# Binding the Phe–Ile loop and neighbouring strands of a lipoyl-binding domain

A phenylalanine in a loop, with an isoleucine beside it, was the landmark of the site on this target, a bacterial lipoyl-binding domain-containing protein. The binder was a helical miniprotein of 76 residues.

Target sequence: MQNENELRKLNIDETIYETEVPDSFNKRWIPPDIRLVNAFIPGTVVEVKTTAGTVVKEGDVLLILDAMKMYNEITAPVSGTVDVVAVSAGERVEKNQLLVRLK

Starting binder: SDDAEWVATFKDVVREQRPPKSQVRNFLRNVVKQSPGMVAAFLAMSPEDKEDFAEVLADYPDEYEEFLALVEAAAQ

Co-folded model of the target and the binder:
Amino acid sequence: MQNENELRKLNIDETIYETEVPDSFNKRWIPPDIRLVNAFIPGTVVEVKTTAGTVVKEGDVLLILDAMKMYNEITAPVSGTVDVVAVSAGERVEKNQLLVRLK
Amino acid sequence: SDDAEWVATFKDVVREQRPPKSQVRNFLRNVVKQSPGMVAAFLAMSPEDKEDFAEVLADYPDEYEEFLALVEAAAQ
């Protein structure tokens, strides 16, 4: 099989590393993206406090999630710019559902 | 009480999901910030139940210590 051609394309894709893996495997593996802000518990979105294009700092509140009988402030994990707000007020969200993506 | 229900639910989420430390910290901060009733329910737990809570958070020591400090400050 021809894994040698794959090795010669070490930086074909997004990333680092190296090893004798199929090209499709390399394209799927990427560093963890801490810019994805997901819900770890299910709940209902009460309010969205940000919009795409907004510059935020680590700790800024992006939205409020009603979960476990209280309002949970979902905050930016890093500074960046809001790329996508994937949910709306009133929407029920599930565990690990994307809420906001930063860039 | 209904306020005590949060402890059981939170423990189950931590056991099942092993959430990132920042999410555990934010949740526990929100308990103290927003709900005197939930704080009171925690404080009223038996020593055995508090030990179980601490065991569930064994991999989150900084987050648990911060929670205890916040609870103590709020109880004044």

Nothing here was measured: the structures were modelled, and every effect on binding was judged from how a structure predictor rated the interface.

At the start, the binder's first two helices lay against the target's Phe40, Ile41, Met68 and Met70, with polar contacts around them. Each variant was made from the template, the best design at that point, and compared with it. Edits always name binder residues.

## Helix 2 and the methionine surface

Phe27Gly, in helix 2, was predicted to be damaging. The ring had rested against the target's Phe40, Ile41, Met68 and Met70, and without it the binder could not be placed reliably. Glycine probably left this nonpolar surface uncovered and loosened the helix too.

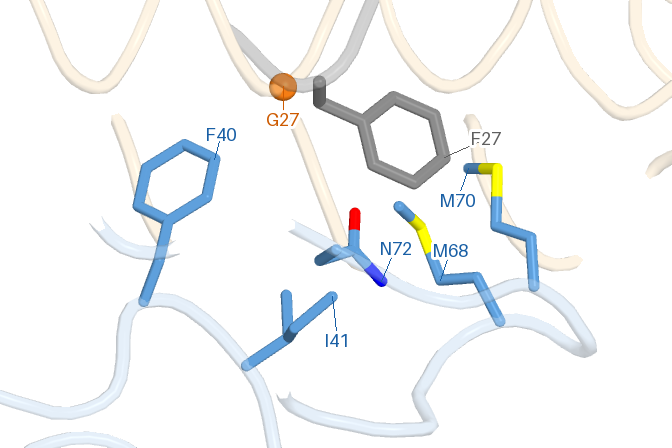
Phe27Gly beside target Phe40, Ile41, Met68 and Met70, with the old side chain gray, the new one orange and target residues blue. The close-ups each come from a single predicted structure, whose polar contacts are dashed; only those that persist from model to model count as bonds in the text.

Asn26Thr, one position earlier, was predicted to be tolerated, with no gain. A hydrogen bond to target Thr75 gave way to packing on target Glu73, which lost its salt bridge to binder Lys33. New contacts from helix 1 may have compensated. The template was kept.

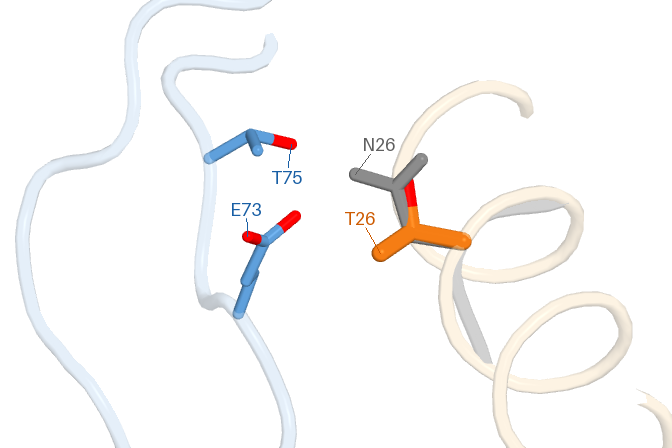
Asn26Thr near target Glu73 and Thr75, with the old binder laid onto the new pose.

With Asn30Phe and Gln34Val, further along helix 2, predicted affinity decreased. Asn30 had lain against target Met70, and Gln34 had hydrogen-bonded to the backbone of target Tyr71. The variant's pose was uncertain. Valine's side chain cannot make that bond and phenylalanine may have been too bulky, but their effects could not be separated.

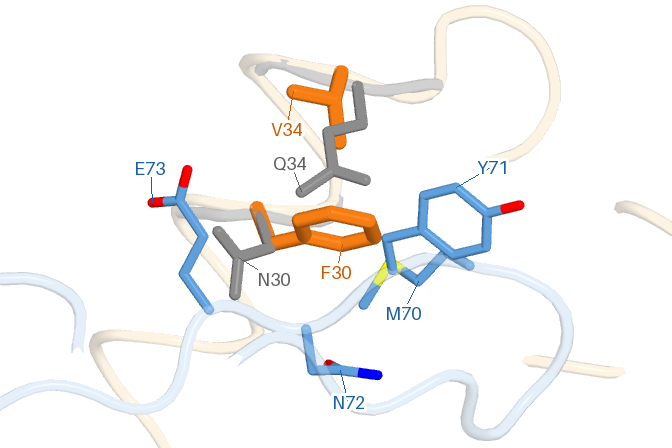
Asn30Phe and Gln34Val near target Met70, Tyr71, Asn72 and Glu73, with the variant laid onto the earlier pose.

Phe27Asn underperformed in silico and gave no dependable pose. A small polar amide was presumably a poor substitute for a ring among the target's methionines, Phe40 and Ile41.

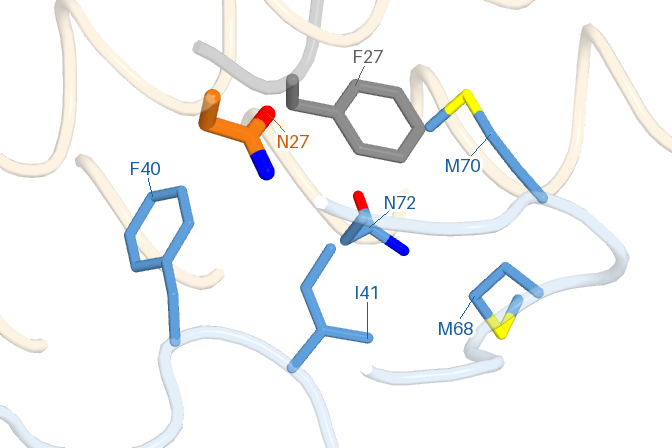
Phe27Asn beside target Phe40, Ile41, Met68 and Met70.

## The start of helix 2 and its surroundings

Ser22Asn in helix 2, together with Asp52Glu in helix 4, was predicted to strengthen binding. Ser22 had made no steady contact, whereas the longer asparagine reached target Pro77. Position 52 stayed off the target with either residue, making Asn22 the likelier cause, although it was not tested alone. Both edits entered the template.

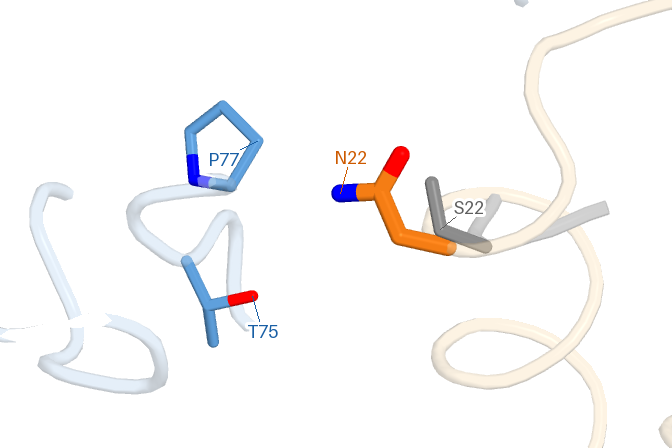
Ser22Asn near target Thr75 and Pro77.

Gln23Lys, next along the helix, was predicted to be severely damaging. Glutamine had hydrogen-bonded to the backbone of target Asn38 while lying against target Phe40. The variant had no trustworthy pose, perhaps because a charge was costly beside this nonpolar loop.

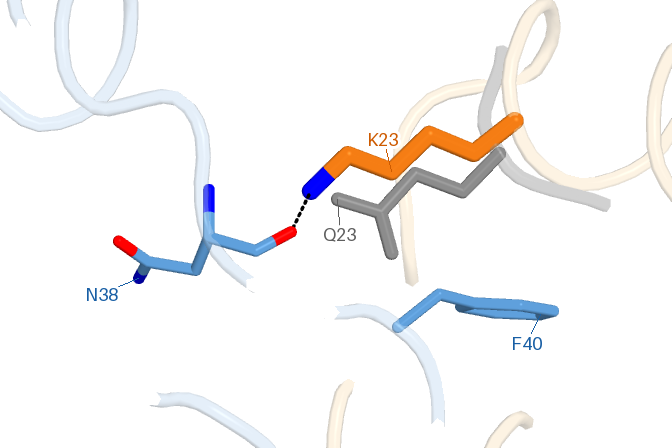
Gln23Lys near target Asn38 and Phe40.

Phe27Tyr with Lys33Gln was predicted to weaken binding, and the binder's placement became uncertain. Lys33 had no steady target contact in this template, so suspicion fell on tyrosine's hydroxyl, added where Phe27 met the nonpolar patch. The pairing left that unproven.

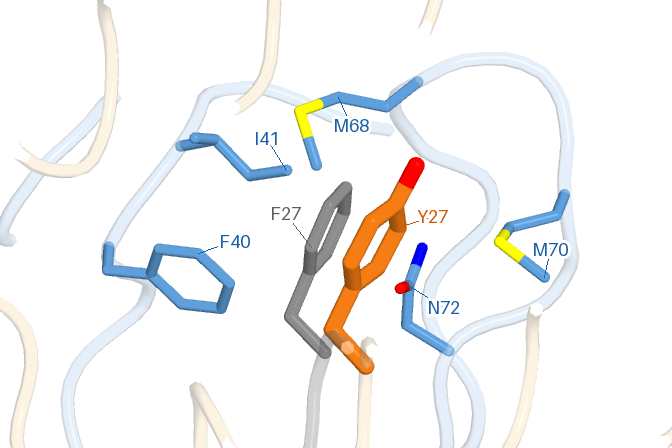
Phe27Tyr beside target Phe40, Ile41, Met68 and Met70.

## Helix 1 and its neighbours in helix 2

Thr9Ile, in helix 1, left predicted affinity essentially unchanged. Both side chains touched target Met68, and the extra hydrocarbon brought no evident benefit. It was not adopted from this variant.

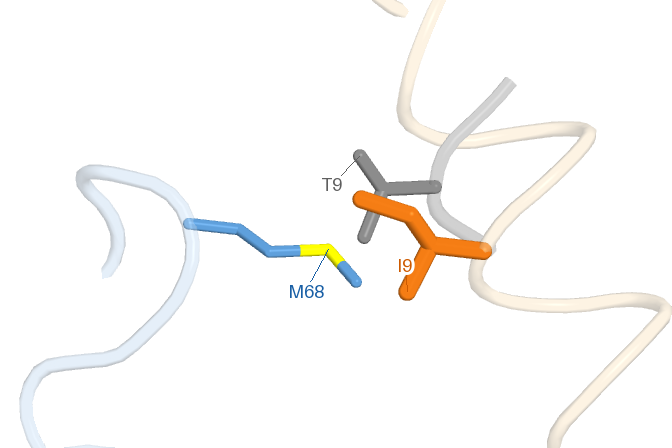
Thr9Ile beside target Met68.

The combination of Gln17Glu in helix 1 with Gln23His and Asn26Leu in helix 2 underperformed in silico. The original side chains had hydrogen-bonded to target Asn96, the Asn38 backbone and Thr75, respectively. Disturbing these together may explain why no clear pose emerged, but no single edit could be blamed.

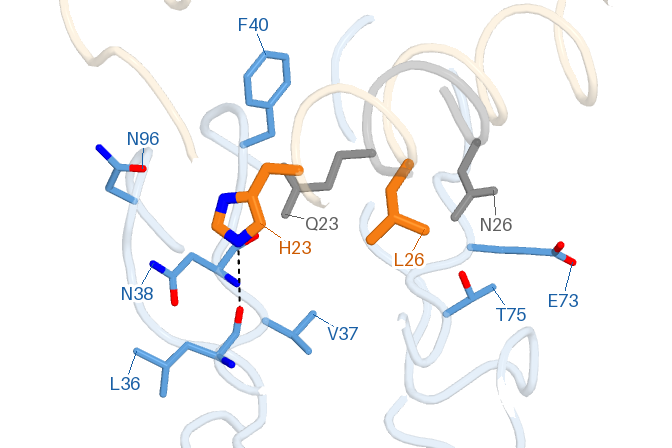
Gln23His and Asn26Leu near target Asn38, Phe40, Glu73 and Thr75.

Phe10Tyr and Glu16Pro in helix 1, with Asn30Tyr in helix 2, sharply decreased predicted affinity. Phe10 had only grazed target Met68, Glu16 had formed a salt bridge with target Lys95, and Asn30 had met target Met70. The variant could not be positioned with confidence. Proline removed the charge and may have distorted the helix, though either tyrosine could also have contributed.

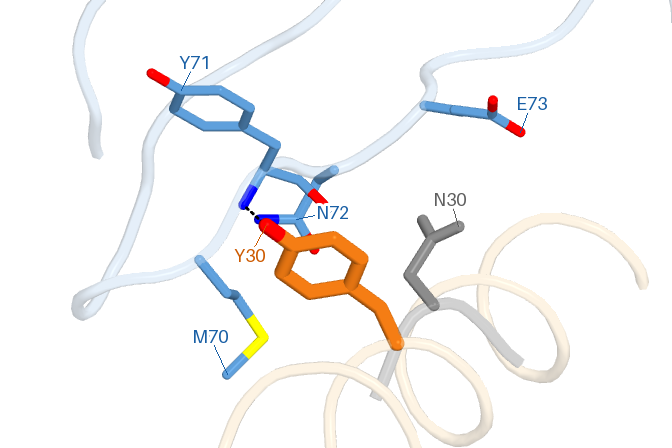
Asn30Tyr near target Met70, Tyr71, Asn72 and Glu73.

Pro19Asn, in the loop between the helices, with Phe27Leu and Lys33Leu in helix 2, was predicted to be highly damaging. Pro19 had leaned on target Phe40 and Phe27 had spanned the nonpolar patch, while Lys33 had no stable partner. A looser loop and a smaller side chain at 27 were both plausible reasons for the unresolved pose.

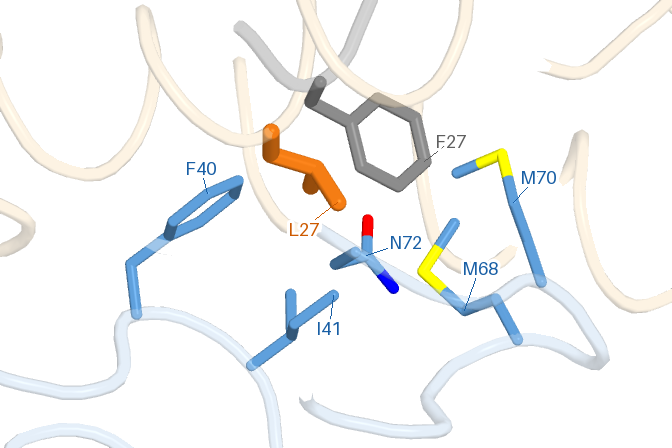
Phe27Leu beside target Phe40, Ile41, Met68 and Met70, with the variant laid onto the earlier pose.

Asp2Glu, in the binder's N-terminal loop, was predicted to be neutral. The longer acid reached target Lys69 and formed a salt bridge that aspartate had lacked. Exposed ion pairs on flexible ends often add little, and the template stayed as it was.

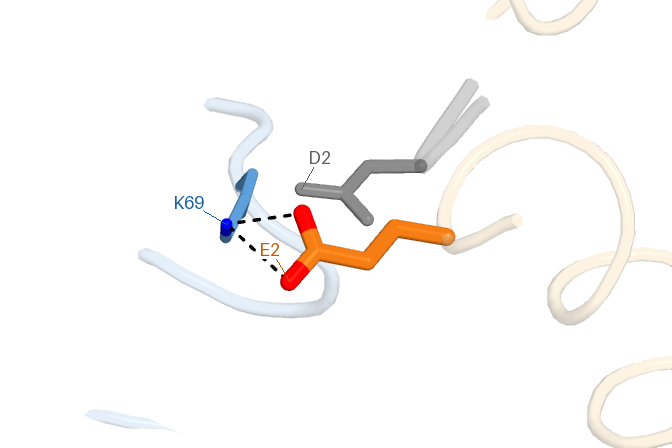
Asp2Glu beside target Lys69.

## Around the target's Phe40 loop

Gln23Trp, in helix 2, was predicted to strengthen binding greatly. Tryptophan gave up the hydrogen bond to the target's Asn38 backbone and lay against both target Phe40 and Ile41. Binder Pro20 also came onto Phe40, while Phe27 left it. A broad, uncharged ring apparently suited this spot better than glutamine or lysine; the smaller, more polar histidine had been tried only in combination. This variant became the template.

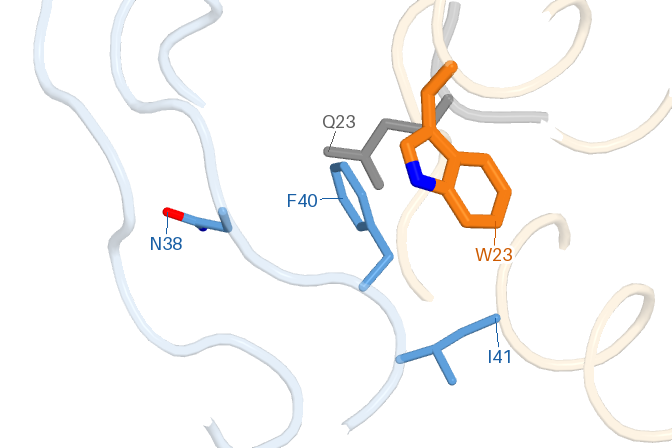
Gln23Trp near target Asn38, Phe40 and Ile41.

With Gln17Ile in helix 1 and Phe27Leu in helix 2, predicted affinity fell steeply and the pose became unreliable. In this template Gln17 had hydrogen-bonded to the target's Phe40 backbone, which an isoleucine side chain cannot do. Phe27 had covered target Ile41, Met68 and Met70, perhaps too wide an area for leucine. Either edit could have been responsible.

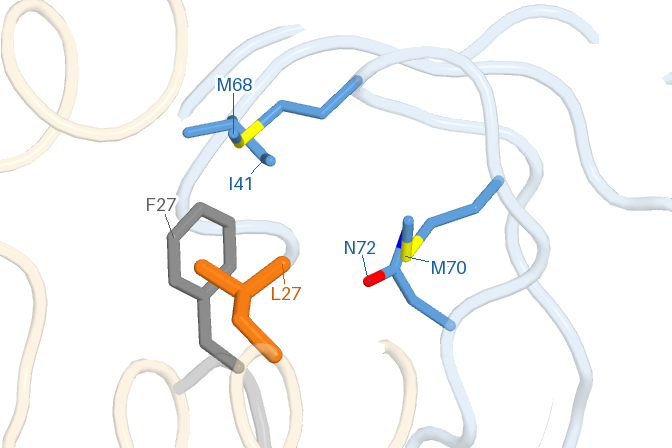
Phe27Leu beside target Ile41, Met68 and Met70.

Val13Leu in helix 1 with Asn22Gln in helix 2 underperformed in silico by a wide margin. Asn22 had hydrogen-bonded to target Thr75 and the backbone of Thr75 and Ala76, and had touched Pro77. Glutamine held none of these contacts. Leu13 kept target Ile41 but lost Phe40, while binder Gln17 lost its backbone bond and Phe27 slipped off Ile41. Both edits added a carbon, suggesting a fit sensitive to length at one or both positions.

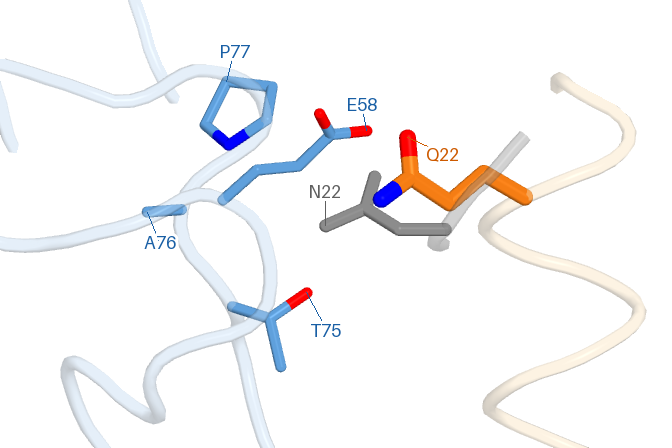
Asn22Gln near target Thr75, Ala76 and Pro77.

## The outer helices and the target's strands

Thr9Ile and Lys11Ala in helix 1, with Val39Met in helix 3, were predicted to be advantageous. Ile9 met target Met68 as threonine had, and positions 11 and 39 stayed clear of the target. Elsewhere, binder Pro20 reached target Ile34, and binder Asn30 gained a hydrogen bond to target Asn72. Thr9Ile alone had been neutral on an earlier template, and the edited residues' own contacts did not explain the gain. All three were carried forward.

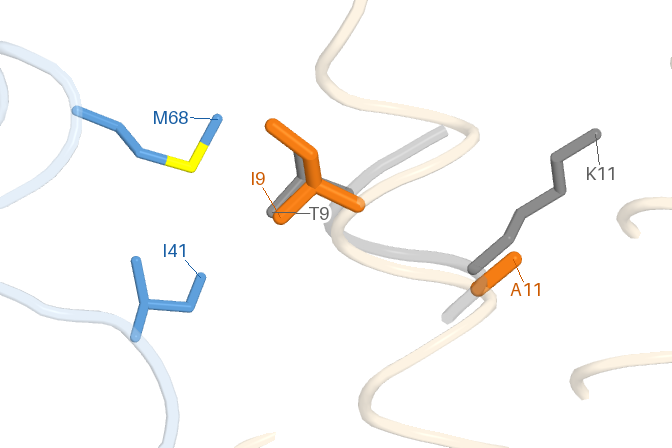
Thr9Ile and Lys11Ala, with target Ile41 and Met68.

Ala4Asp near the N-terminus, with Glu65Asp and Ala69Lys in helix 5, was predicted to be tolerated without improvement. None of these positions engaged the target before or after, which fitted the lack of effect. The template was retained.

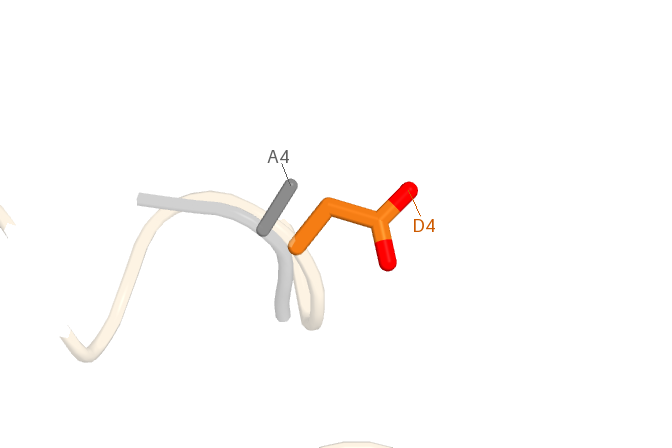
Ala4Asp, with no target residue close enough to be drawn.

Asn26Tyr with Asn30Val, both in helix 2, was predicted to weaken binding drastically. Asn26 had hydrogen-bonded to target Thr75, and Asn30 to target Asn72 while resting on Met70. No convincing pose remained. Small polar side chains probably suited these strands better than a bulky ring or a branched hydrocarbon, though the two edits were not separated.

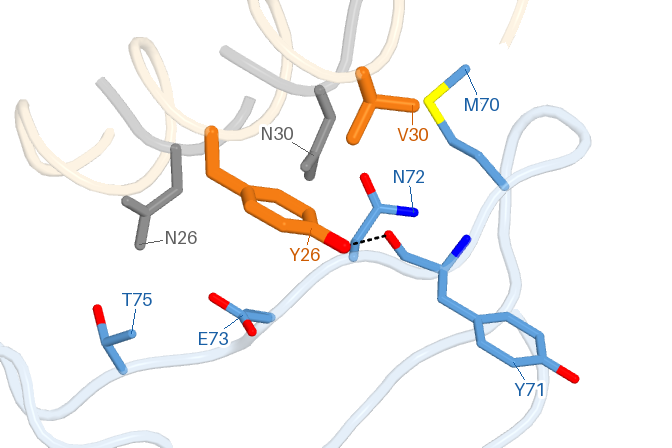
Asn26Tyr and Asn30Val near target Met70, Asn72, Glu73 and Thr75.

## The whole interface

The best design carried Thr9Ile, Lys11Ala, Ser22Asn, Gln23Trp, Val39Met and Asp52Glu. It far outperformed the starting binder in silico, and its interface was modelled with confidence.

Final binder: SDDAEWVAIFADVVREQRPPKNWVRNFLRNVVKQSPGMMAAFLAMSPEDKEEFAEVLADYPDEYEEFLALVEAAAQ

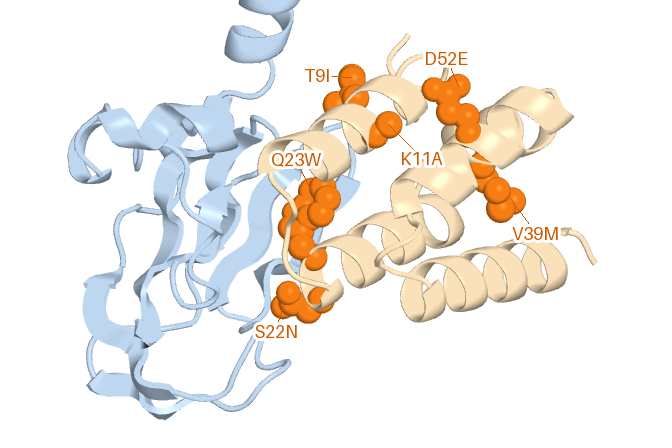
The final complex, with the target pale blue, the binder pale orange and side chains that differ from the start as orange spheres.

The predictions favored a pair of aromatic residues in binder helix 2: Trp23 on target Phe40 and Ile41, and Phe27 across target Ile41, Met68 and Met70. Around them, binder Val13, Gln17, Pro19 and Pro20 enclosed target Phe40, binder Met38 met target Met70, and either threonine or isoleucine served at 9 against target Met68.

Along the target's strands and the adjoining loop, the predictions favored neutral polar side chains. Binder Asn22 bonded to target Thr75 and Ala76, Asn26 to Thr75, Asn30 to Asn72, and Gln34 to the Tyr71 backbone. Threonine was acceptable at 26. Binder Glu16 supplied a salt bridge to target Lys95, whereas adding one to target Lys69 brought no predicted gain.

The clearest things to avoid were lysine at 23 and glycine or asparagine at 27. On the weaker evidence of combined edits, the predictions also disfavored leucine or tyrosine at 27, longer side chains at 13 and 22, loss of Gln17 or Pro19, proline within helix 1, and bulky or nonpolar replacements at 26, 30 and 34.